# Tuning an antibody against an XRE family regulator

Our starting design was an antibody Fv, a heavy and a light variable domain, set against an XRE family transcriptional regulator from Terriglobia.

Target: MTFDDLRARLISNLRLRVRSGEVTERSLARLTGVSQPHLHHILKGKRKLSLEMADLILRRLDMSVVDLLSPEELRERRPHR

Starting design: VH: EVQLVESGGGLVQPGKSLKLSCEASGFKISDDSMHWVRQAPGRGLESVAYINRDIDLTKYADAVKGRFTVSRDNAKNLLFLQMNILKSEDTAMYYCARKELRALYWGQGTMVTVSS VL: DIQMTQSPSSLPASLGDRVTINCQASQDVSNKLNWYQQKPGKAPKLLIYYLINLEDGVPSRFSGSGSGRDSSFTISSLESEDIGSYYCQQGFSFLTTFGPGTKLEIK

Predicted starting complex, target first:
Amino acid sequence: MTFDDLRARLISNLRLRVRSGEVTERSLARLTGVSQPHLHHILKGKRKLSLEMADLILRRLDMSVVDLLSPEELRERRPHR
Amino acid sequence: EVQLVESGGGLVQPGKSLKLSCEASGFKISDDSMHWVRQAPGRGLESVAYINRDIDLTKYADAVKGRFTVSRDNAKNLLFLQMNILKSEDTAMYYCARKELRALYWGQGTMVTVSS
Amino acid sequence: DIQMTQSPSSLPASLGDRVTINCQASQDVSNKLNWYQQKPGKAPKLLIYYLINLEDGVPSRFSGSGSGRDSSFTISSLESEDIGSYYCQQGFSFLTTFGPGTKLEIK
């Protein structure tokens, strides 16, 4: 798994939260300190999400990298494959 | 050793107030989001309140919104639930819970009985 | 609000039975679905986190499967100490929600 993979999963998680109504793009922008237009472009895939911004988003949404792992990958975090 | 110990429960009349406390040990309360969850006798688990670890964000169940306030004292490692305008339907065991990996780790609870 | 449902609400079973409890979420909660056991007079105890992961110290006869919309919890061979109530819980939203619970009883 690469950092690009984790970034893509975070974007997918954010899209899910917006689609489900857990947050709006406006409230997500407010919580993270990212401008709403910038966040919109990130969610549409028109701008790249920086590592610094990804970390801030994770912290502000009460998440960690573990939230981006599949159940199987989480079971394998001490791998013996 | 991680522990959560709730206190402040008791018998109280409707319309009165009560403040619950939760003392955390073995971790810093400022590092984790914290929850209050209640269970009426013979009933299921019901979330009451949430407080975010990083930002000034609280959430409340509709049944308690406007009456209950969650807060914490990070220096003393304490979580609080101020319960105002208590109703008989607030009668329940109240649990303090720590969130880790999207799962909850619970204290033993403190009983609140709202009755005339 | 994410609504959680469970079935059955009550489950009479015999020792040694394989028992399964189902949980459904009103929306996709990703892998943020957990299972708790509660014995009478005790606080809930975490059994399964993130759909399938066994908490340390939990017997291997317990397992979880499914998705963030439809999850199942299974006890492969029921033992007398497994009697109690079982709750699913979503941790996707800030304010978490629980299923209504399943009371597991010896018949």

Every structure and binding effect here was computed, and none was measured. Numbering runs sequentially along each chain. Residues marked heavy or light are the antibody's, and all others are the target's.

The heavy chain gathered around D62, an acidic residue in a target loop. Heavy S33 and heavy Y50 hydrogen-bonded to it, while heavy R53 and heavy K99 formed salt bridges. The light chain stretched from L16, R17 and E22 across D67 to the helix bearing P71, L74 and R75.

## Round 1: light I52V

Light I52V was a predicted loss for binding. In CDR-L2, the isoleucine had rested against P71, E72 and R75, with a backbone hydrogen bond to R75. Valine, one carbon smaller, kept only the packing against R75, and probably covered too little of the helix.

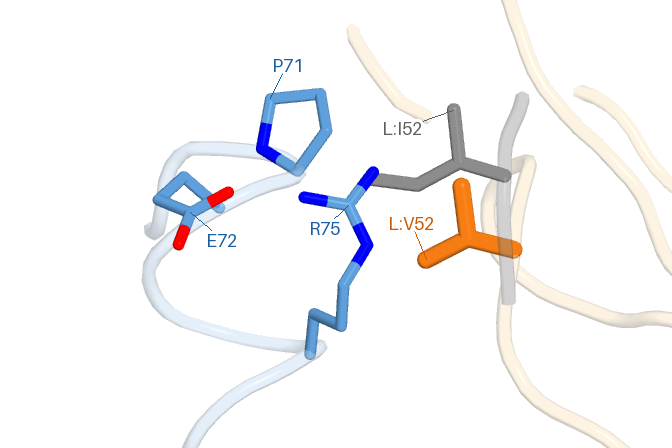
Light I52V beside P71, E72 and R75, with the old side chain gray, the new one orange and the target blue. Each close-up shows one of several predicted models, with close polar atoms joined by dashes; only those that persist from model to model count as bonds in the text.

## Round 2: heavy L101I/light I52L

The heavy L101I/light I52L variant's modelled grip was about as tight as before. Light L52 reached both P71 and R75, though it lost E72 and the backbone bond. In CDR-H3, heavy position 101 went from grazing V66 to resting against S64. Leucine may be a fair stand-in at light 52, but the replacements could have offset each other. Neither was kept.

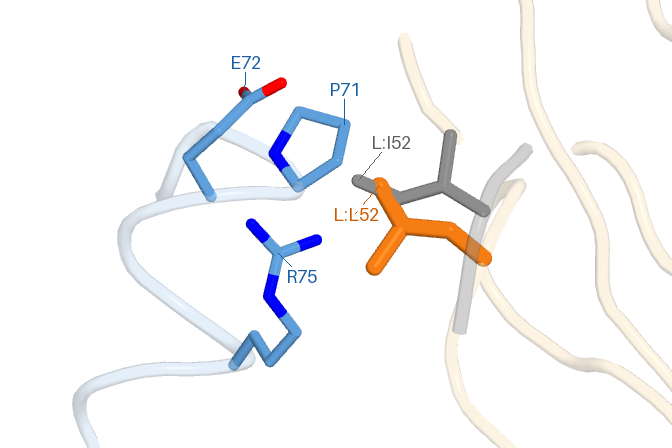
Light I52L beside P71, E72 and R75.

## Round 3: light I52M

One would expect the light I52M variant to bind more weakly than the best design so far, still the starting one. Methionine held only P71, and light N31 lost its contact with that proline. A flexible, unbranched side chain apparently fitted less snugly than isoleucine.

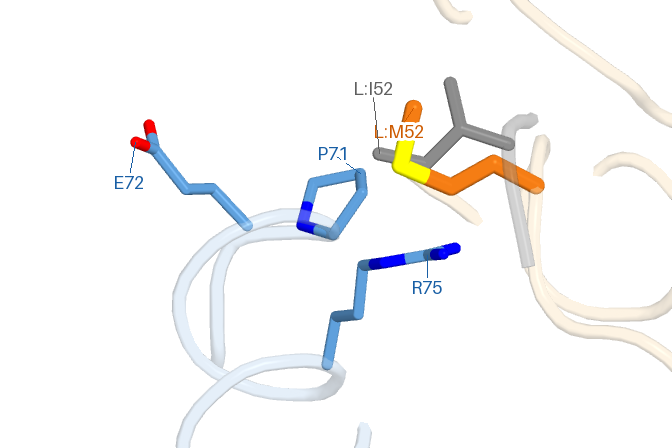
Light I52M with P71, E72 and R75.

## Round 4: light I52D

Light I52D yielded a binder predicted to grip less firmly. Aspartate only brushed P71 and R75, making no salt bridge with the arginine. Light N31 and light L51 also left P71, and light N53 left L74. A short, charged group seemed poorly suited to this largely nonpolar patch.

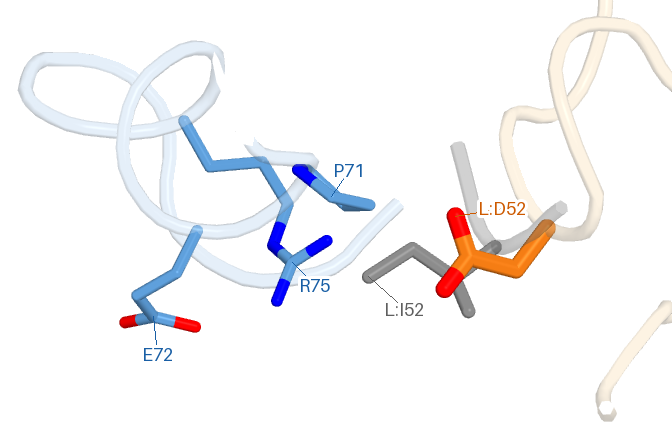
Light I52D near P71, E72 and R75.

## Round 5: heavy N52S/light F92T

Bearing heavy N52S/light F92T, the antibody was predicted to bind less strongly. In CDR-L3, light F92 had lain against L16 and R17, whereas threonine kept only the backbone hydrogen bond to R17. In CDR-H2, heavy N52 had skimmed R60 and D62, and serine made no lasting contact. Heavy D54 also lost its salt bridge to R60. Either replacement could have been responsible.

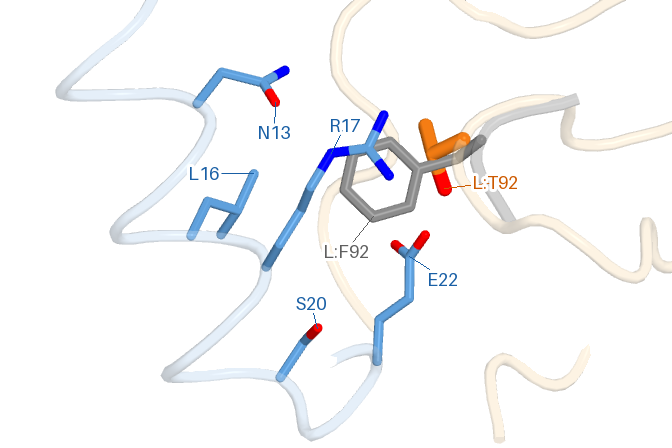
Light F92T among N13, L16, R17, S20 and E22.

## Round 6: light F92S

Light F92S, on its own, was a computed loss for binding. Serine gave up both the packing and the backbone bond, merely grazing R17 and E22, and CDR-L2 contacts with P71, L74 and R75 slipped too. The broad ring presumably covered the leucine and the arginine's long side chain in a way serine could not.

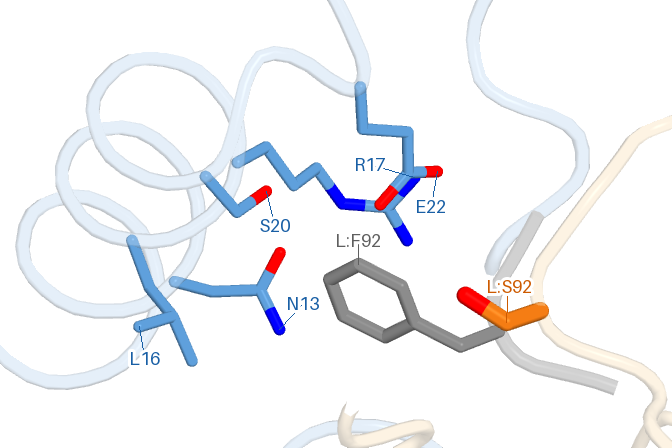
Light F92S among N13, L16, R17, S20 and E22.

## Round 7: heavy K99E/light F92I

The heavy K99E/light F92I variant's predicted grip was far looser, and it could not be placed reliably on the target. Heavy K99 had paired with D62, so glutamate there would set acid against acid. That repulsion was a plausible cause, but the ring covering L16 and R17 had been removed as well.

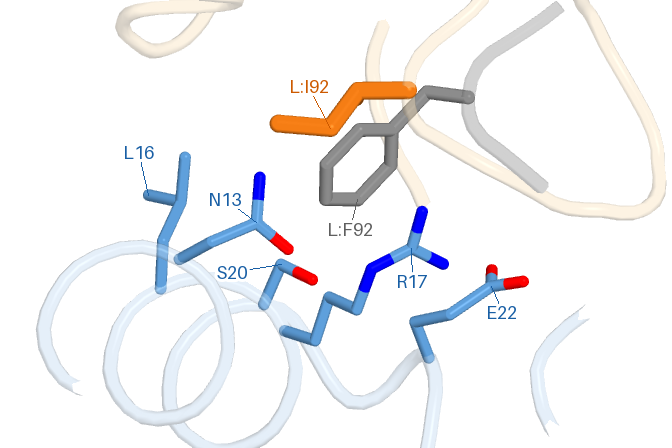
Light F92I with N13, L16, R17, S20 and E22.

## Round 8: light I52W

One would expect light I52W to weaken binding. Tryptophan reached P71 and R75, but lost E72 and the backbone bond, while light N31 and light L51 came away from P71. Since leucine had made the same direct contacts, the bulky ring may have mattered by unsettling its neighbours.

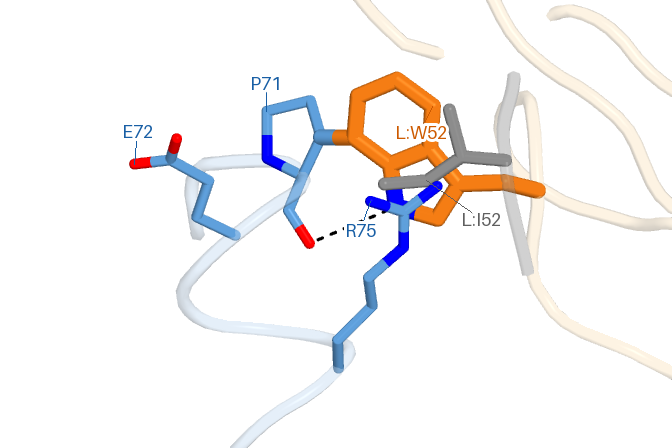
Light I52W beside P71, E72 and R75.

## Round 9: light F94T

Light F94T gave a binder that gripped more firmly in the model, and it became the best design so far. The phenylalanine in CDR-L3 had leaned against L61, with its backbone bonded to E22. Threonine gave up L61, kept that bond and added a side-chain hydrogen bond to E22, as a hydroxyl beside a carboxylate readily can.

Farther off, light N53 gained hydrogen bonds to R75 and the P71 backbone, and heavy L101 met R78, while heavy D54 lost its bridge to R60. The benefit may therefore have come partly from the interface resettling.

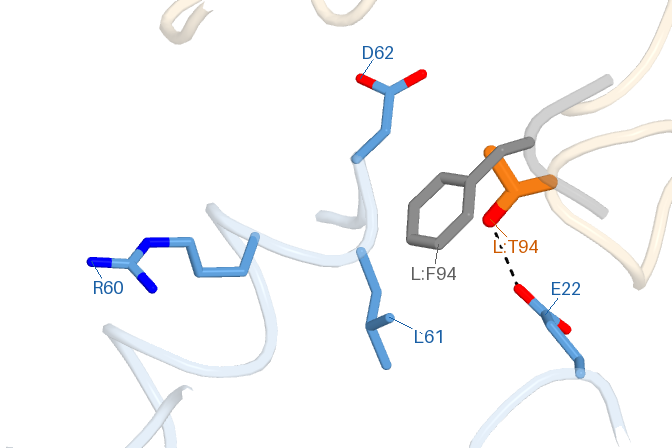
Light F94T near E22, R60, L61 and D62.

## Round 10: heavy S33H

Bearing heavy S33H, the antibody was predicted to bind far less strongly than the light F94T design, and no dependable pose emerged. The small serine in CDR-H1 had hydrogen-bonded to D62. A histidine ring probably had no room among the side chains surrounding that aspartate.

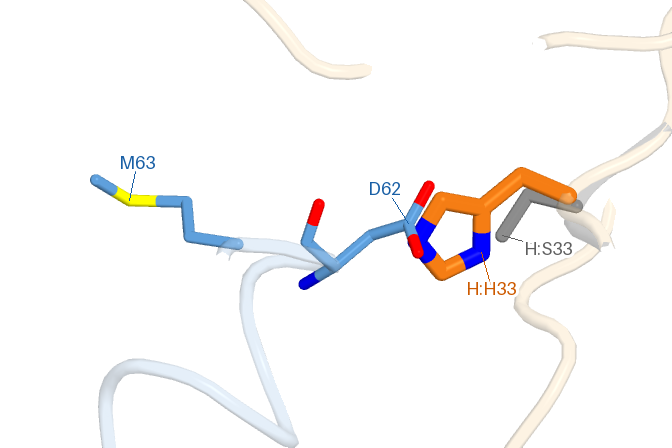
Heavy S33H beside D62 and M63, with the variant laid onto the earlier design's pose.

## Round 11: heavy Y50K/light Y50K

Heavy Y50K/light Y50K was a large predicted loss for binding. Heavy Y50 had by now only grazed D62, and its lysine replacement formed a salt bridge there. Light K50 bridged to D67, bonded to the V66 backbone and kept L74, but lost the tyrosine's contact with P71.

These contacts did not explain so steep a fall. Perhaps burying extra charges near existing basic side chains cost more than the bridges returned.

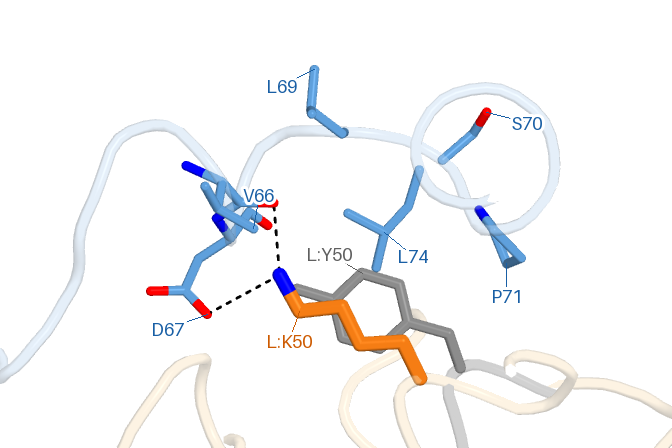
Light Y50K among V66, D67, L69, S70, P71 and L74.

## Round 12: heavy R102K/light Y50D

The heavy R102K/light Y50D variant's computed grip was hardly tighter or looser, and it was set aside. In CDR-H3, heavy R102 had bridged to D67 and bonded to the D62 backbone, while lysine found no stable partner. Light D50 still touched P71 and L74 but lost the bond to D67, and light T94 let go of E22. Heavy R102 had also sat near the like-charged R17, so relief of that repulsion may have balanced the losses.

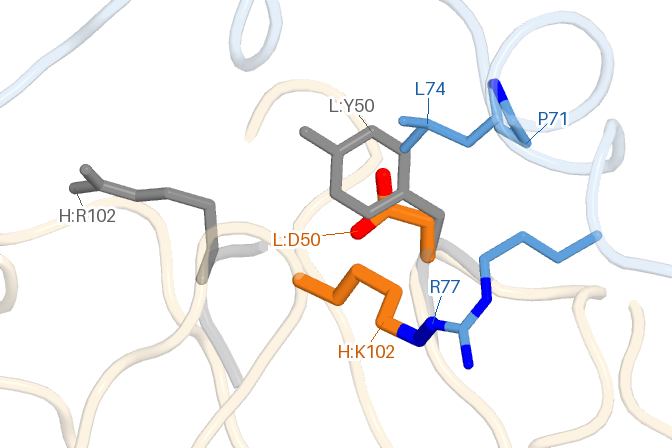
Heavy R102K/light Y50D with P71, L74 and R77, the old binder laid onto the new pose.

## Round 13: heavy K59T/light S93K

One would expect heavy K59T/light S93K to bind much more weakly than the best design so far. Heavy K59, in CDR-H2, had hydrogen-bonded to the E22 backbone, and threonine lost touch with the target. Light position 93 went from brushing R17 and E22 to lying against E22, without a salt bridge. Light T94 lost its backbone bond there too. Disturbing the hold on E22 may have been costly, though neither replacement was tested alone.

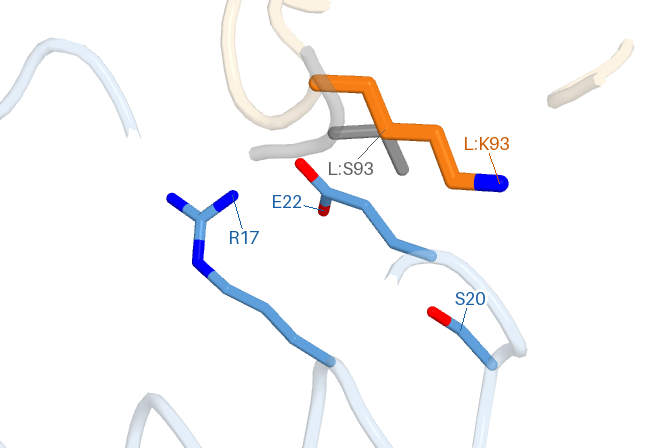
Light S93K near R17, S20 and E22.

## Round 14: heavy S33T

Heavy S33T yielded a binder expected to grip about as firmly, and it was not adopted. Threonine preserved the hydrogen bond to D62 and added some packing. Elsewhere, heavy E100 gained a salt bridge to R78, and light T94 lost its side-chain bond to E22. The position evidently had room for an extra methyl group beside the hydroxyl.

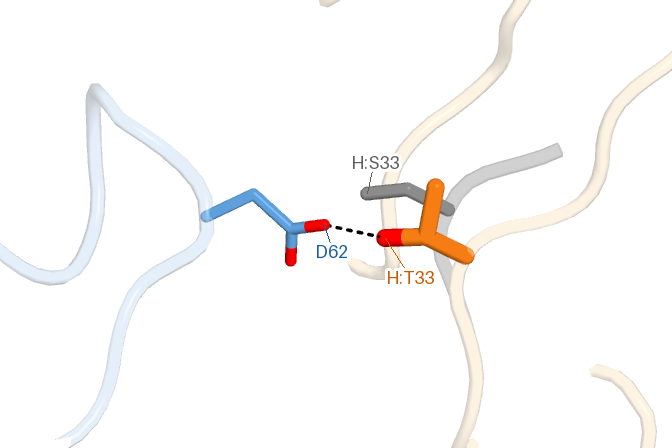
Heavy S33T beside D62.

## Round 15: heavy N52H

Bearing heavy N52H, the antibody was predicted to bind more strongly, and this replacement joined light F94T in the best design so far. The asparagine had hydrogen-bonded to the R60 backbone. Histidine bonded to the R59 backbone instead and nestled against R59 and D62. Its ring likely helped by offering a flat packing surface along with a polar nitrogen.

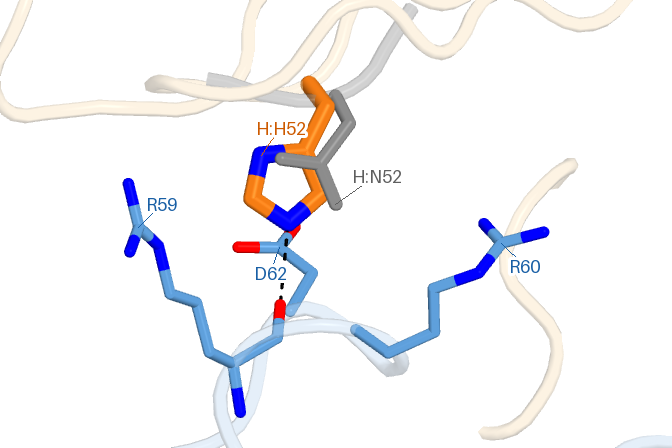
Heavy N52H with R59, R60 and D62.

## Round 16: heavy R53Y

Heavy R53Y was roughly binding-neutral in the prediction, and the arginine stayed. Tyrosine traded the salt bridge to D62 for packing against the same residue. With heavy K99 available to balance the charge, this particular bridge seemed replaceable.

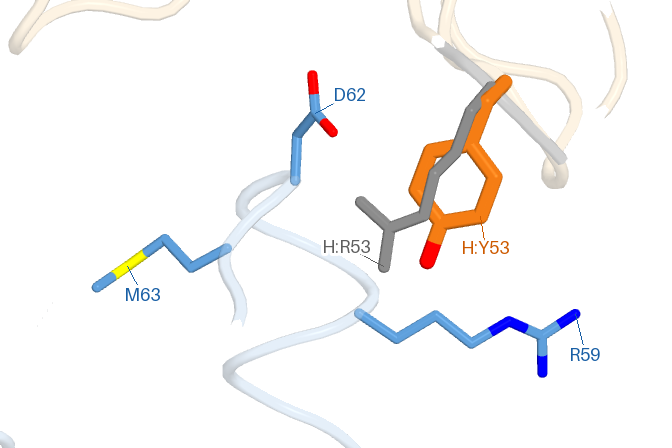
Heavy R53Y near R59, D62 and M63.

## Round 17: light K32Y/light N53L

The light K32Y/light N53L variant's modelled grip was tighter than before, and both replacements were kept. In CDR-L1, tyrosine preserved the lysine's packing and backbone hydrogen bond at D67, and reached farther to bond with N13. In CDR-L2, leucine gave up the asparagine's hydrogen bonds to P71 and R75 and spread across P71, L74 and R75.

Light Y50 also shifted its bonding from the D67 side chain to the backbones of D67 and L69. Better nonpolar coverage and the new link to N13 could both have contributed.

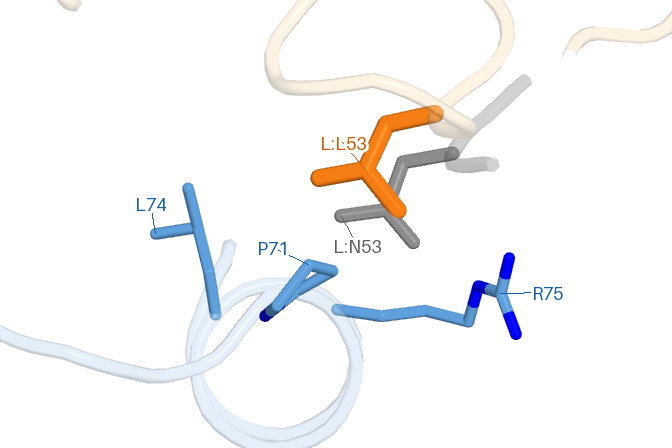
Light N53L beside P71, L74 and R75.

## What this target wants

The best design overall carried heavy N52H and light K32Y/N53L/F94T. It was predicted to bind far better than the start, with a confidently modelled interface.

Final design: VH: EVQLVESGGGLVQPGKSLKLSCEASGFKISDDSMHWVRQAPGRGLESVAYIHRDIDLTKYADAVKGRFTVSRDNAKNLLFLQMNILKSEDTAMYYCARKELRALYWGQGTMVTVSS VL: DIQMTQSPSSLPASLGDRVTINCQASQDVSNYLNWYQQKPGKAPKLLIYYLILLEDGVPSRFSGSGSGRDSSFTISSLESEDIGSYYCQQGFSTLTTFGPGTKLEIK

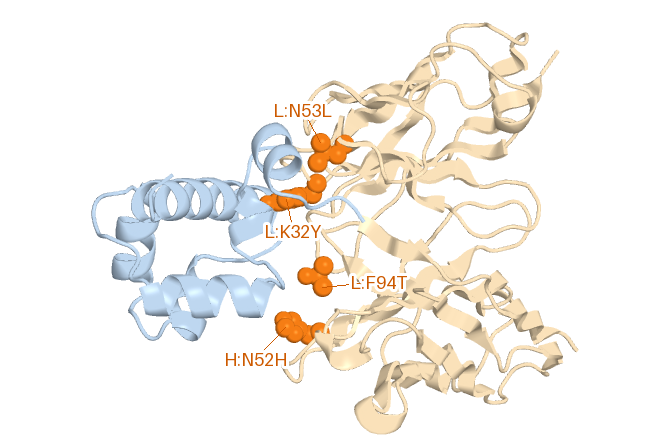
The final complex, with the target pale blue, the binder pale orange and side chains that differ from the start as orange spheres.

Around D62, the predictions favor a small hydroxyl side chain at heavy 33 and histidine at heavy 52, with lysine retained at heavy 99. Heavy 53 can be arginine or tyrosine. Along P71, L74 and R75, they favor a mid-sized branched hydrocarbon at light 52, with isoleucine the safest choice. Leucine at light 53 and tyrosine at light 32, toward D67 and N13, are favored as a pair. At the other end, they favor phenylalanine at light 92 over L16 and R17, and threonine at light 94 facing E22.

The predictions argue against bulk at heavy 33, a small polar residue at light 92, and shrinking, enlarging or charging light 52. On the less direct evidence of paired replacements, they also discourage an acid at heavy 99, lysines at position 50 of both chains, and moving the lysine near E22 from heavy 59 to light 93. Against this target, close fit appears to be a better guide to predicted binding than added salt bridges.